Reading a minibinder's interface with thioredoxin

Our starting design is a 75-residue helical minibinder that lays its second and third helices against thioredoxin from Streptomyces clavuligerus.

Target: MAGVLKNVTDDTFEADVLKSEKPVLVDFWAEWCGPCRQIAPSLEAITEHGGQIEIVKLNIDQNPATAAKYGVMSIPTLNVYQGGEVVKTIVGAKPKAALLRPGPVPR

Starting design: SAEVLRRRAEKLRRLEELAEQSPAAELNLEIFMIFYDVFLELERRNGATEEDEREMLRIMEALVEIFEEMVAADQ

This is the structural model for those sequences.
Amino acid sequence: MAGVLKNVTDDTFEADVLKSEKPVLVDFWAEWCGPCRQIAPSLEAITEHGGQIEIVKLNIDQNPATAAKYGVMSIPTLNVYQGGEVVKTIVGAKPKAALLRPGPVPR
Amino acid sequence: SAEVLRRRAEKLRRLEELAEQSPAAELNLEIFMIFYDVFLELERRNGATEEDEREMLRIMEALVEIFEEMVAADQ
Repeated sequence: MAGVLKNVTDDTFEADVLKSEKPVLVDFWAEWCGPCRQIAPSLEAITEHGGQIEIVKLNIDQNPATAAKYGVMSIPTLNVYQGGEVVKTIVGAKPKAALLRPGPVPR
Repeated sequence: SAEVLRRRAEKLRRLEELAEQSPAAELNLEIFMIFYDVFLELERRNGATEEDEREMLRIMEALVEIFEEMVAADQ
């Protein structure tokens, strides 16, 4: 059992995250990501005892459309959504070179 | 309440102390601070109920135990 954290997908993201009445923290992860496993106990503790912020997980290998839409370049990445908008982004691994890398040109 | 704020400050200091002793605890503190910042924003905008305050304190108490285990594993 993957603990108490709900898995969201490309198909459920709008309903479960964007249209949520509560702030939602989305943990972008993949099976190959060692550091993603190191954050799980803290996320589970927060979910078990708190109800003010929803925590969910999104597997980027299985759900590449959402990962691409929000420009997830490394994992773990945590985005906080409120009112359908990203209000905070935290990248768990932040080497200086990776943070300075230019992204695709916006459309 | 003033007592809850004092207990939160005490627990936060403890988490910070433990994070200095374990890289795993340090990473998890950074993540907790995301949640704490969101909680503070909601508290500022909407006020916090007594239950909200107790829930945050319970989270912090659970995290202290988790961090203590991480430090012990690193020793």

Every structure and outcome here is a computed prediction, untested by experiment.

On binder helix 2, Leu27, Asn28 and Ile31 gather around target Ile39, while Phe35 rests against target Ile46 and Ile53. From helix 3, Ile59, Leu63 and Ile66 meet target His49, Ser42 and Pro41, respectively. Each mutant is made from, and compared with, the best binder so far, the incumbent.

Q: Are the paired replacements E30Q and I66V favourable or unfavourable for binding?

A: Strongly favourable in the prediction, and this mutant becomes the incumbent. Glu30 on helix 2 has no steady target contact, whereas Gln30 grazes target Ile90 and Gly92. On helix 3, the smaller Val66 trades packing against target Pro41 for light contact with Pro41, Ser42 and Ala45. Removing a charge or easing crowding might help, but neither replacement can take the credit alone.

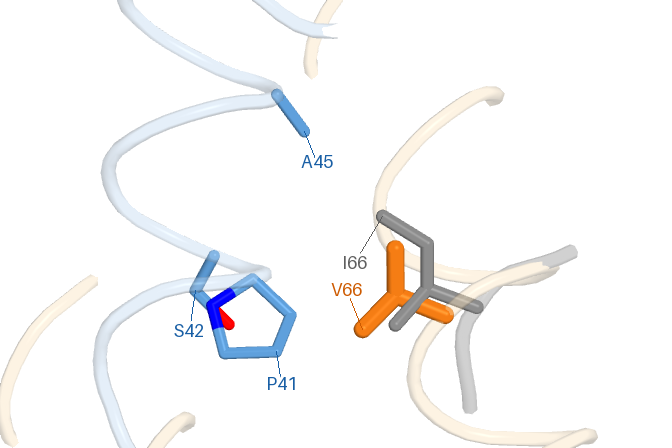
I66V beside target Pro41, Ser42 and Ala45, with the old side chain gray, the new one orange and target residues blue. These views use one predicted model apiece and draw its polar contacts as dashes; the discussion ignores those that don't recur across predictions.

Q: Would the R45V mutant bind more weakly than the incumbent, or more strongly?

A: Probably neither; the predictions are roughly equal, and the incumbent stays. Arg45 on helix 2 only brushes target Gln82. Valine gives up that touch, and binder Leu42 leaves target Gln52, at no evident cost.

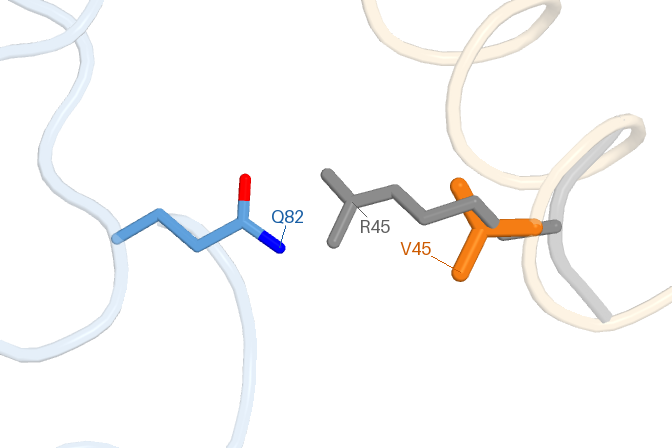
R45V with target Gln82.

Q: Good or bad for binding: L27V with F39I?

A: Bad, as modelled, so neither is kept. On helix 2, position 27 shifts from target Ile39 to Ala93, Lys94 and Pro95, while binder Ile39 sits more firmly on target Gln52 and Ile53 than phenylalanine does. Losing leucine's hydrophobic contact may outweigh the gains, though the two effects cannot be separated.

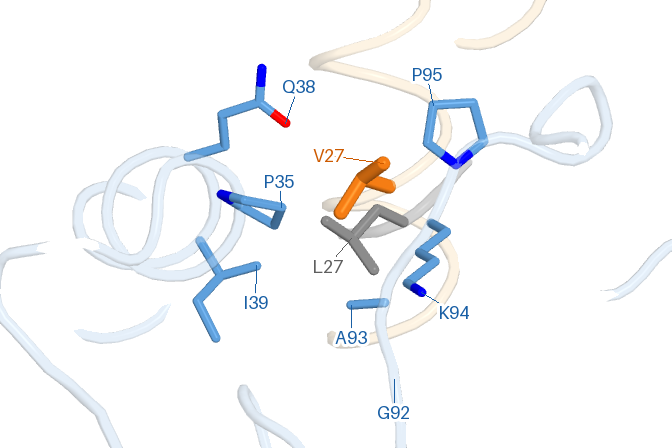
L27V among target Ile39, Ala93, Lys94 and Pro95.

Q: How does E55K compare with the incumbent?

A: It is predicted to match it, and is left behind. Either side chain on helix 3 skims target His49 and Gly51, perhaps too loosely for charge to matter. A new salt bridge from binder Glu41 to target Lys88 brings no clear advantage.

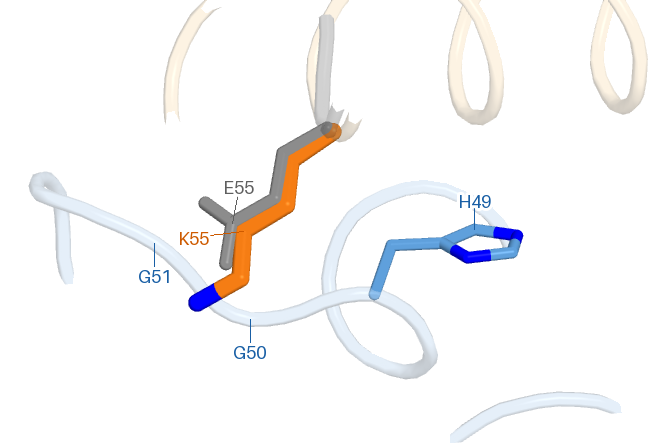
E55K near target His49, Gly50 and Gly51.

Q: Is R58N favourable or unfavourable for binding?

A: Neither; it looks neutral in the prediction, and Arg58 stays. Asparagine on helix 3 settles against target His49, which arginine only grazes, so closer contact need not mean a better design.

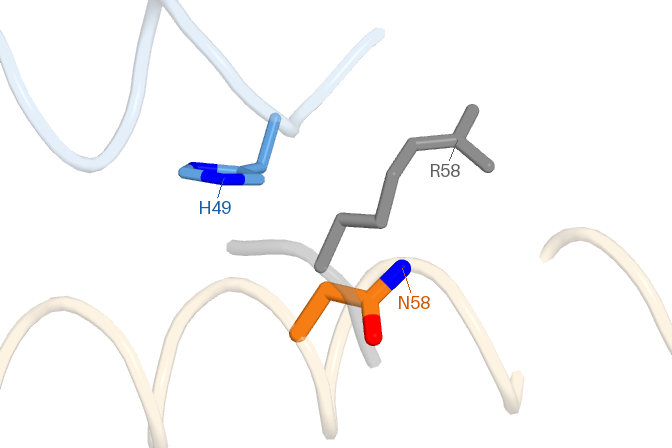
R58N beside target His49.

Q: Would I31E weaken binding or strengthen it?

A: Weaken it greatly, by prediction, so Ile31 stays. Both side chains reach from helix 2 to target Ile39 and Leu78. The likely trouble is chemical: a carboxylate must shed water to sit among hydrocarbons that offer no compensating polar partner.

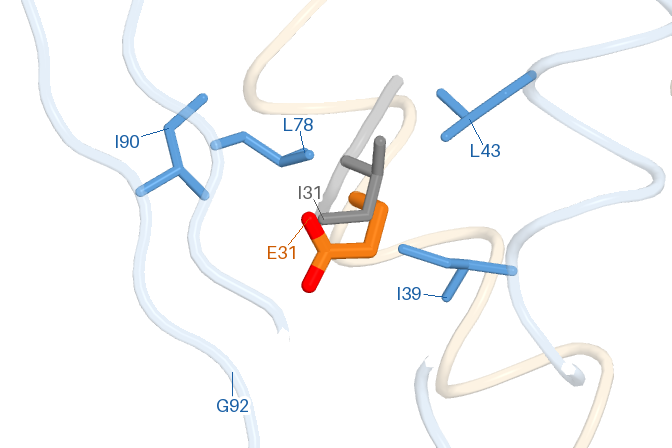
I31E among target Ile39, Leu43, Leu78 and Ile90.

Q: Good or bad for binding: N28T with L42N?

A: Very bad, as computed, and both helix 2 replacements are dropped. Asn28 hydrogen-bonds to target Ser42 and the backbone of target Gln38; threonine still touches Ser42 but makes neither bond. Leu42 lies against target Pro23, Gln52 and Ile53, whereas asparagine scarcely reaches Gln52. Either loss could matter.

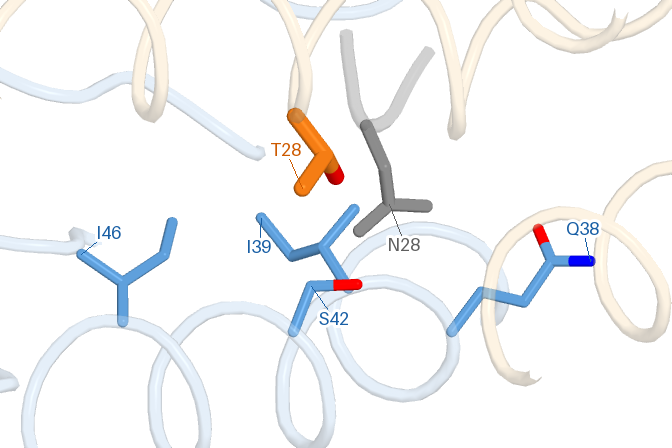
N28T with target Gln38, Ile39, Ser42 and Ile46.

Q: How does a mutant carrying F35M and V66L fare?

A: It is predicted to fall far short of the incumbent, which stays. Met35 keeps phenylalanine's target partners, Ile46, Ile53 and Ile55, and adds Leu25, while Leu66 presses closer to target Pro41. These contacts do not explain the drop; losing a rigid ring or restoring bulk at 66 might.

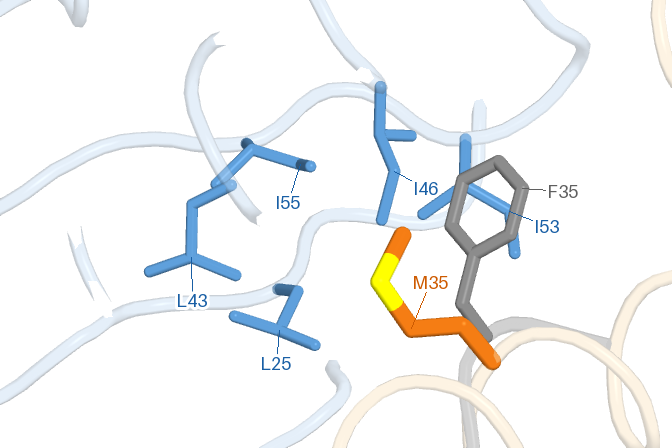
F35M among target Leu25, Ile46, Ile53 and Ile55.

Q: Is F32L favourable or unfavourable for binding?

A: Neither, in the prediction, so Phe32 remains. Its ring on helix 2 just reaches target Ile46, and leucine makes no lasting contact, suggesting that this touch is dispensable.

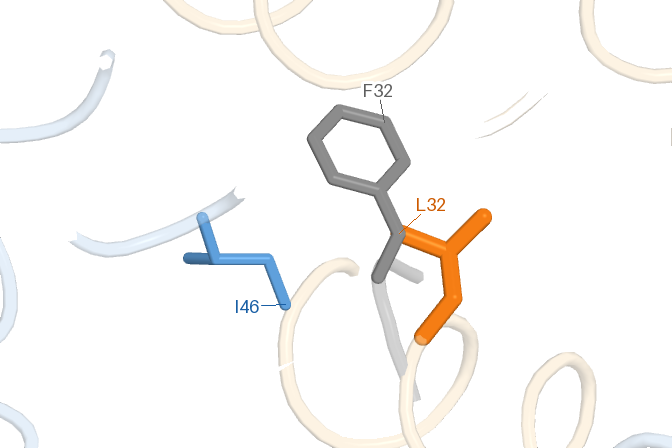
F32L near target Ile46.

Q: Would the R58G mutant bind more weakly or more strongly?

A: Probably neither; computed binding is roughly equal, and the incumbent holds. Glycine replaces arginine's light touch on target His49 with a backbone hydrogen bond. With asparagine also tolerated, this side chain seems to matter little.

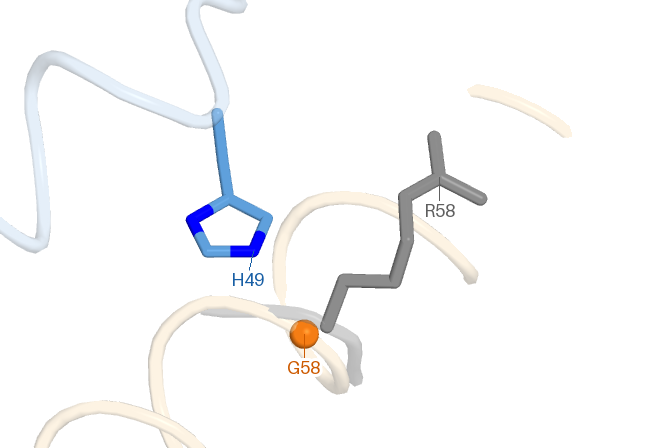
R58G beside target His49.

Q: Good or bad for binding: Y36R?

A: Good, as modelled, and Arg36 joins Gln30 and Val66 in the incumbent. Neither tyrosine nor arginine at this helix 2 position steadily touches the target. Elsewhere, binder Phe39 settles onto target Gln52 and Ile53, and binder Asp52 hydrogen-bonds to target Gln52, so the benefit may be indirect.

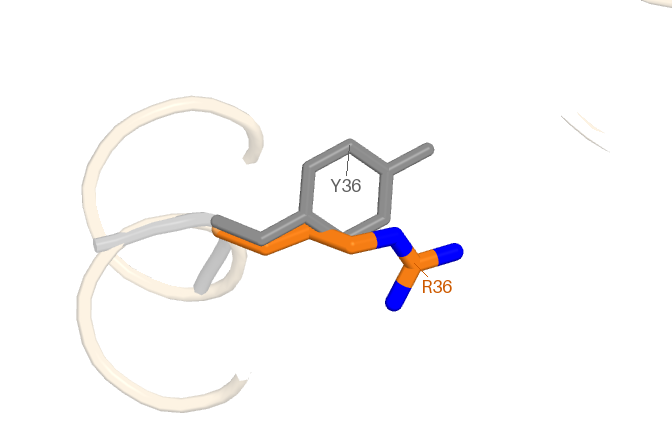
Y36R, with no target residue close enough to be drawn.

Q: How does R45Q compare with this incumbent?

A: It is expected to match it, and is not kept. Glutamine brushes target Gln82 just as arginine does. Together with the valine result, this suggests that position 45 needs no positive charge.

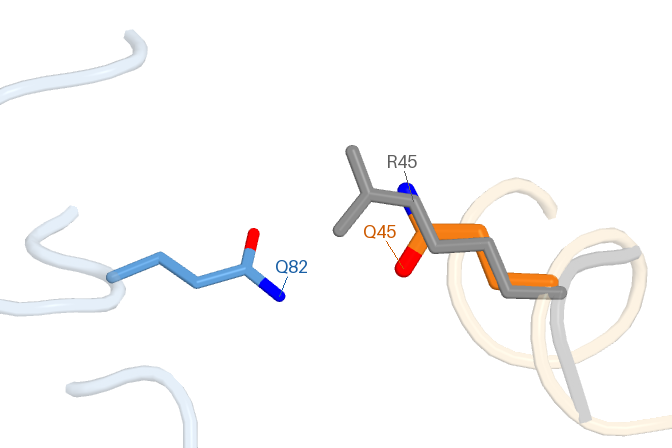
R45Q with target Gln82.

Q: Is I34L favourable or unfavourable for binding?

A: Neither; the predicted effect is neutral, and Ile34 stays. Both isomers extend from helix 2 onto target Lys88 and Ile90, with leucine adding Val80. This strand surface apparently accepts either hydrophobic shape.

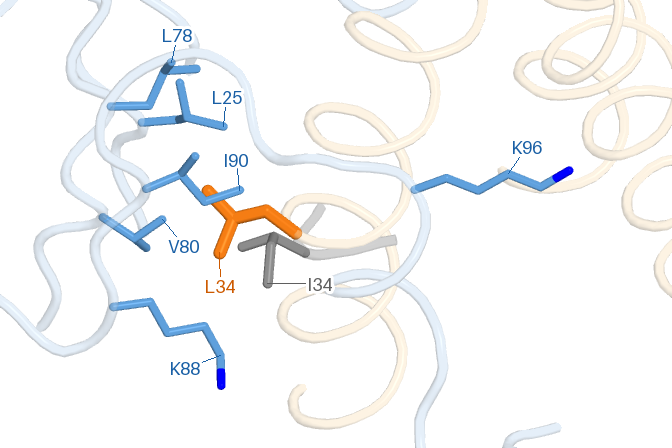
I34L against target Val80, Lys88 and Ile90.

Q: Would N28T alone weaken binding or strengthen it?

A: Weaken it greatly, the prediction says, so Asn28 stays. Threonine again loses the hydrogen bonds to target Gln38 and Ser42, along with packing on target Ile39. Its short, branched side chain probably cannot reproduce the amide's reach. This replacement could account for the earlier pair's decline, leaving L42N's own effect unknown.

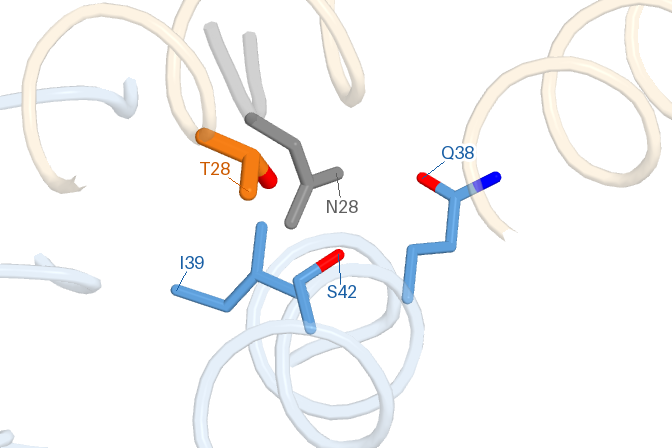
N28T with target Gln38, Ile39 and Ser42.

Q: Good or bad for binding: F35Y?

A: Good, by prediction, and this mutant becomes the incumbent. Phe35 here contacts target Ile46 and Ile53; tyrosine keeps both and also reaches Ile55. Unlike methionine, it preserves the aromatic ring, which may suit this hydrophobic patch. No hydrogen bond from its hydroxyl to the target appears.

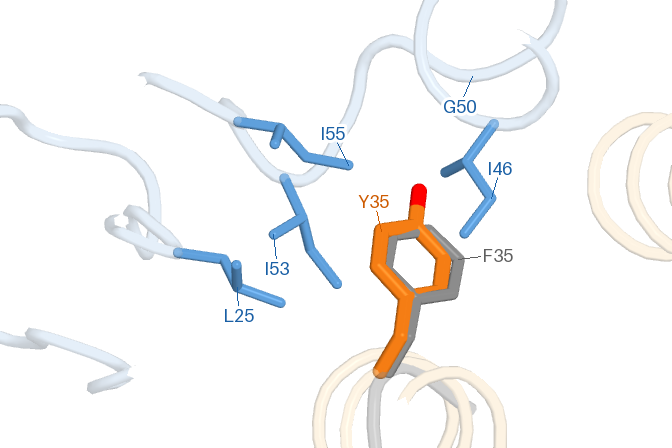
F35Y among target Ile46, Ile53 and Ile55.

Q: How does L63H fare against the incumbent?

A: It is predicted to underperform by a wide margin, and is dropped. Histidine on helix 3 keeps leucine's contacts with target Ser42 and Ile46 and adds a hydrogen bond to Ser42. Binder Asn28, however, switches its bond to that serine's backbone and leaves target Ile39. The polar ring may be disturbing a better arrangement next door.

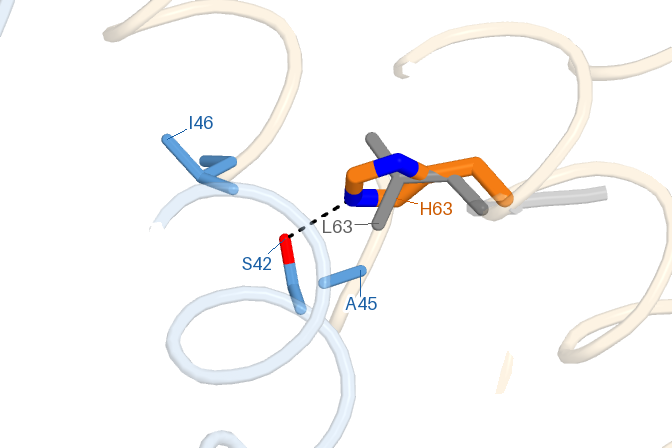
L63H beside target Ser42, Ala45 and Ile46.

The best design overall carries E30Q, F35Y, Y36R and I66V. It ranks far above the start, with a confidently predicted interface.

Final design: SAEVLRRRAEKLRRLEELAEQSPAAELNLQIFMIYRDVFLELERRNGATEEDEREMLRIMEALVEVFEEMVAADQ

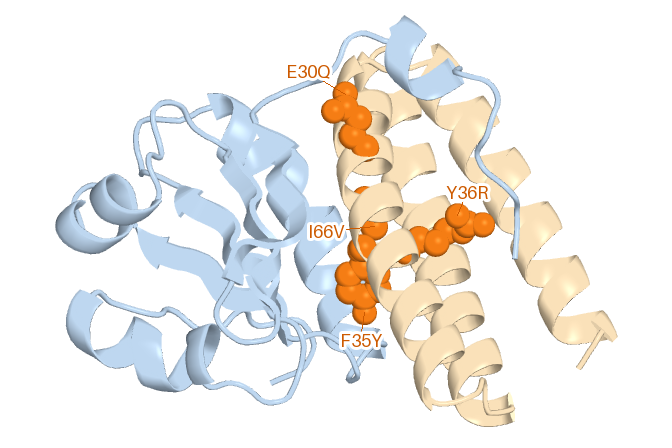
The whole final complex, with the target pale blue, the binder pale orange and side chains that differ from the start as orange spheres.

So what does this target want? The predictions favour a hydrophobic face on binder helix 2: isoleucine at 31 against target Ile39 and Leu78, isoleucine or leucine at 34, and an aromatic ring at 35, preferably tyrosine, against target Ile46, Ile53 and Ile55. Binder Leu27, Val38, Phe39 and Leu42 extend that face, though none is tested alone. Beside it, the predictions favour asparagine at 28, bonding to target Gln38 and Ser42, with leucine at 63 nearby.

They also favour arginine at 36 and the pairing of Gln30 with Val66, while binder positions 32, 45, 55 and 58 tolerate the replacements tried. What they warn against is a negative charge at 31, threonine at 28 and histidine at 63, even when the new side chain still touches the target.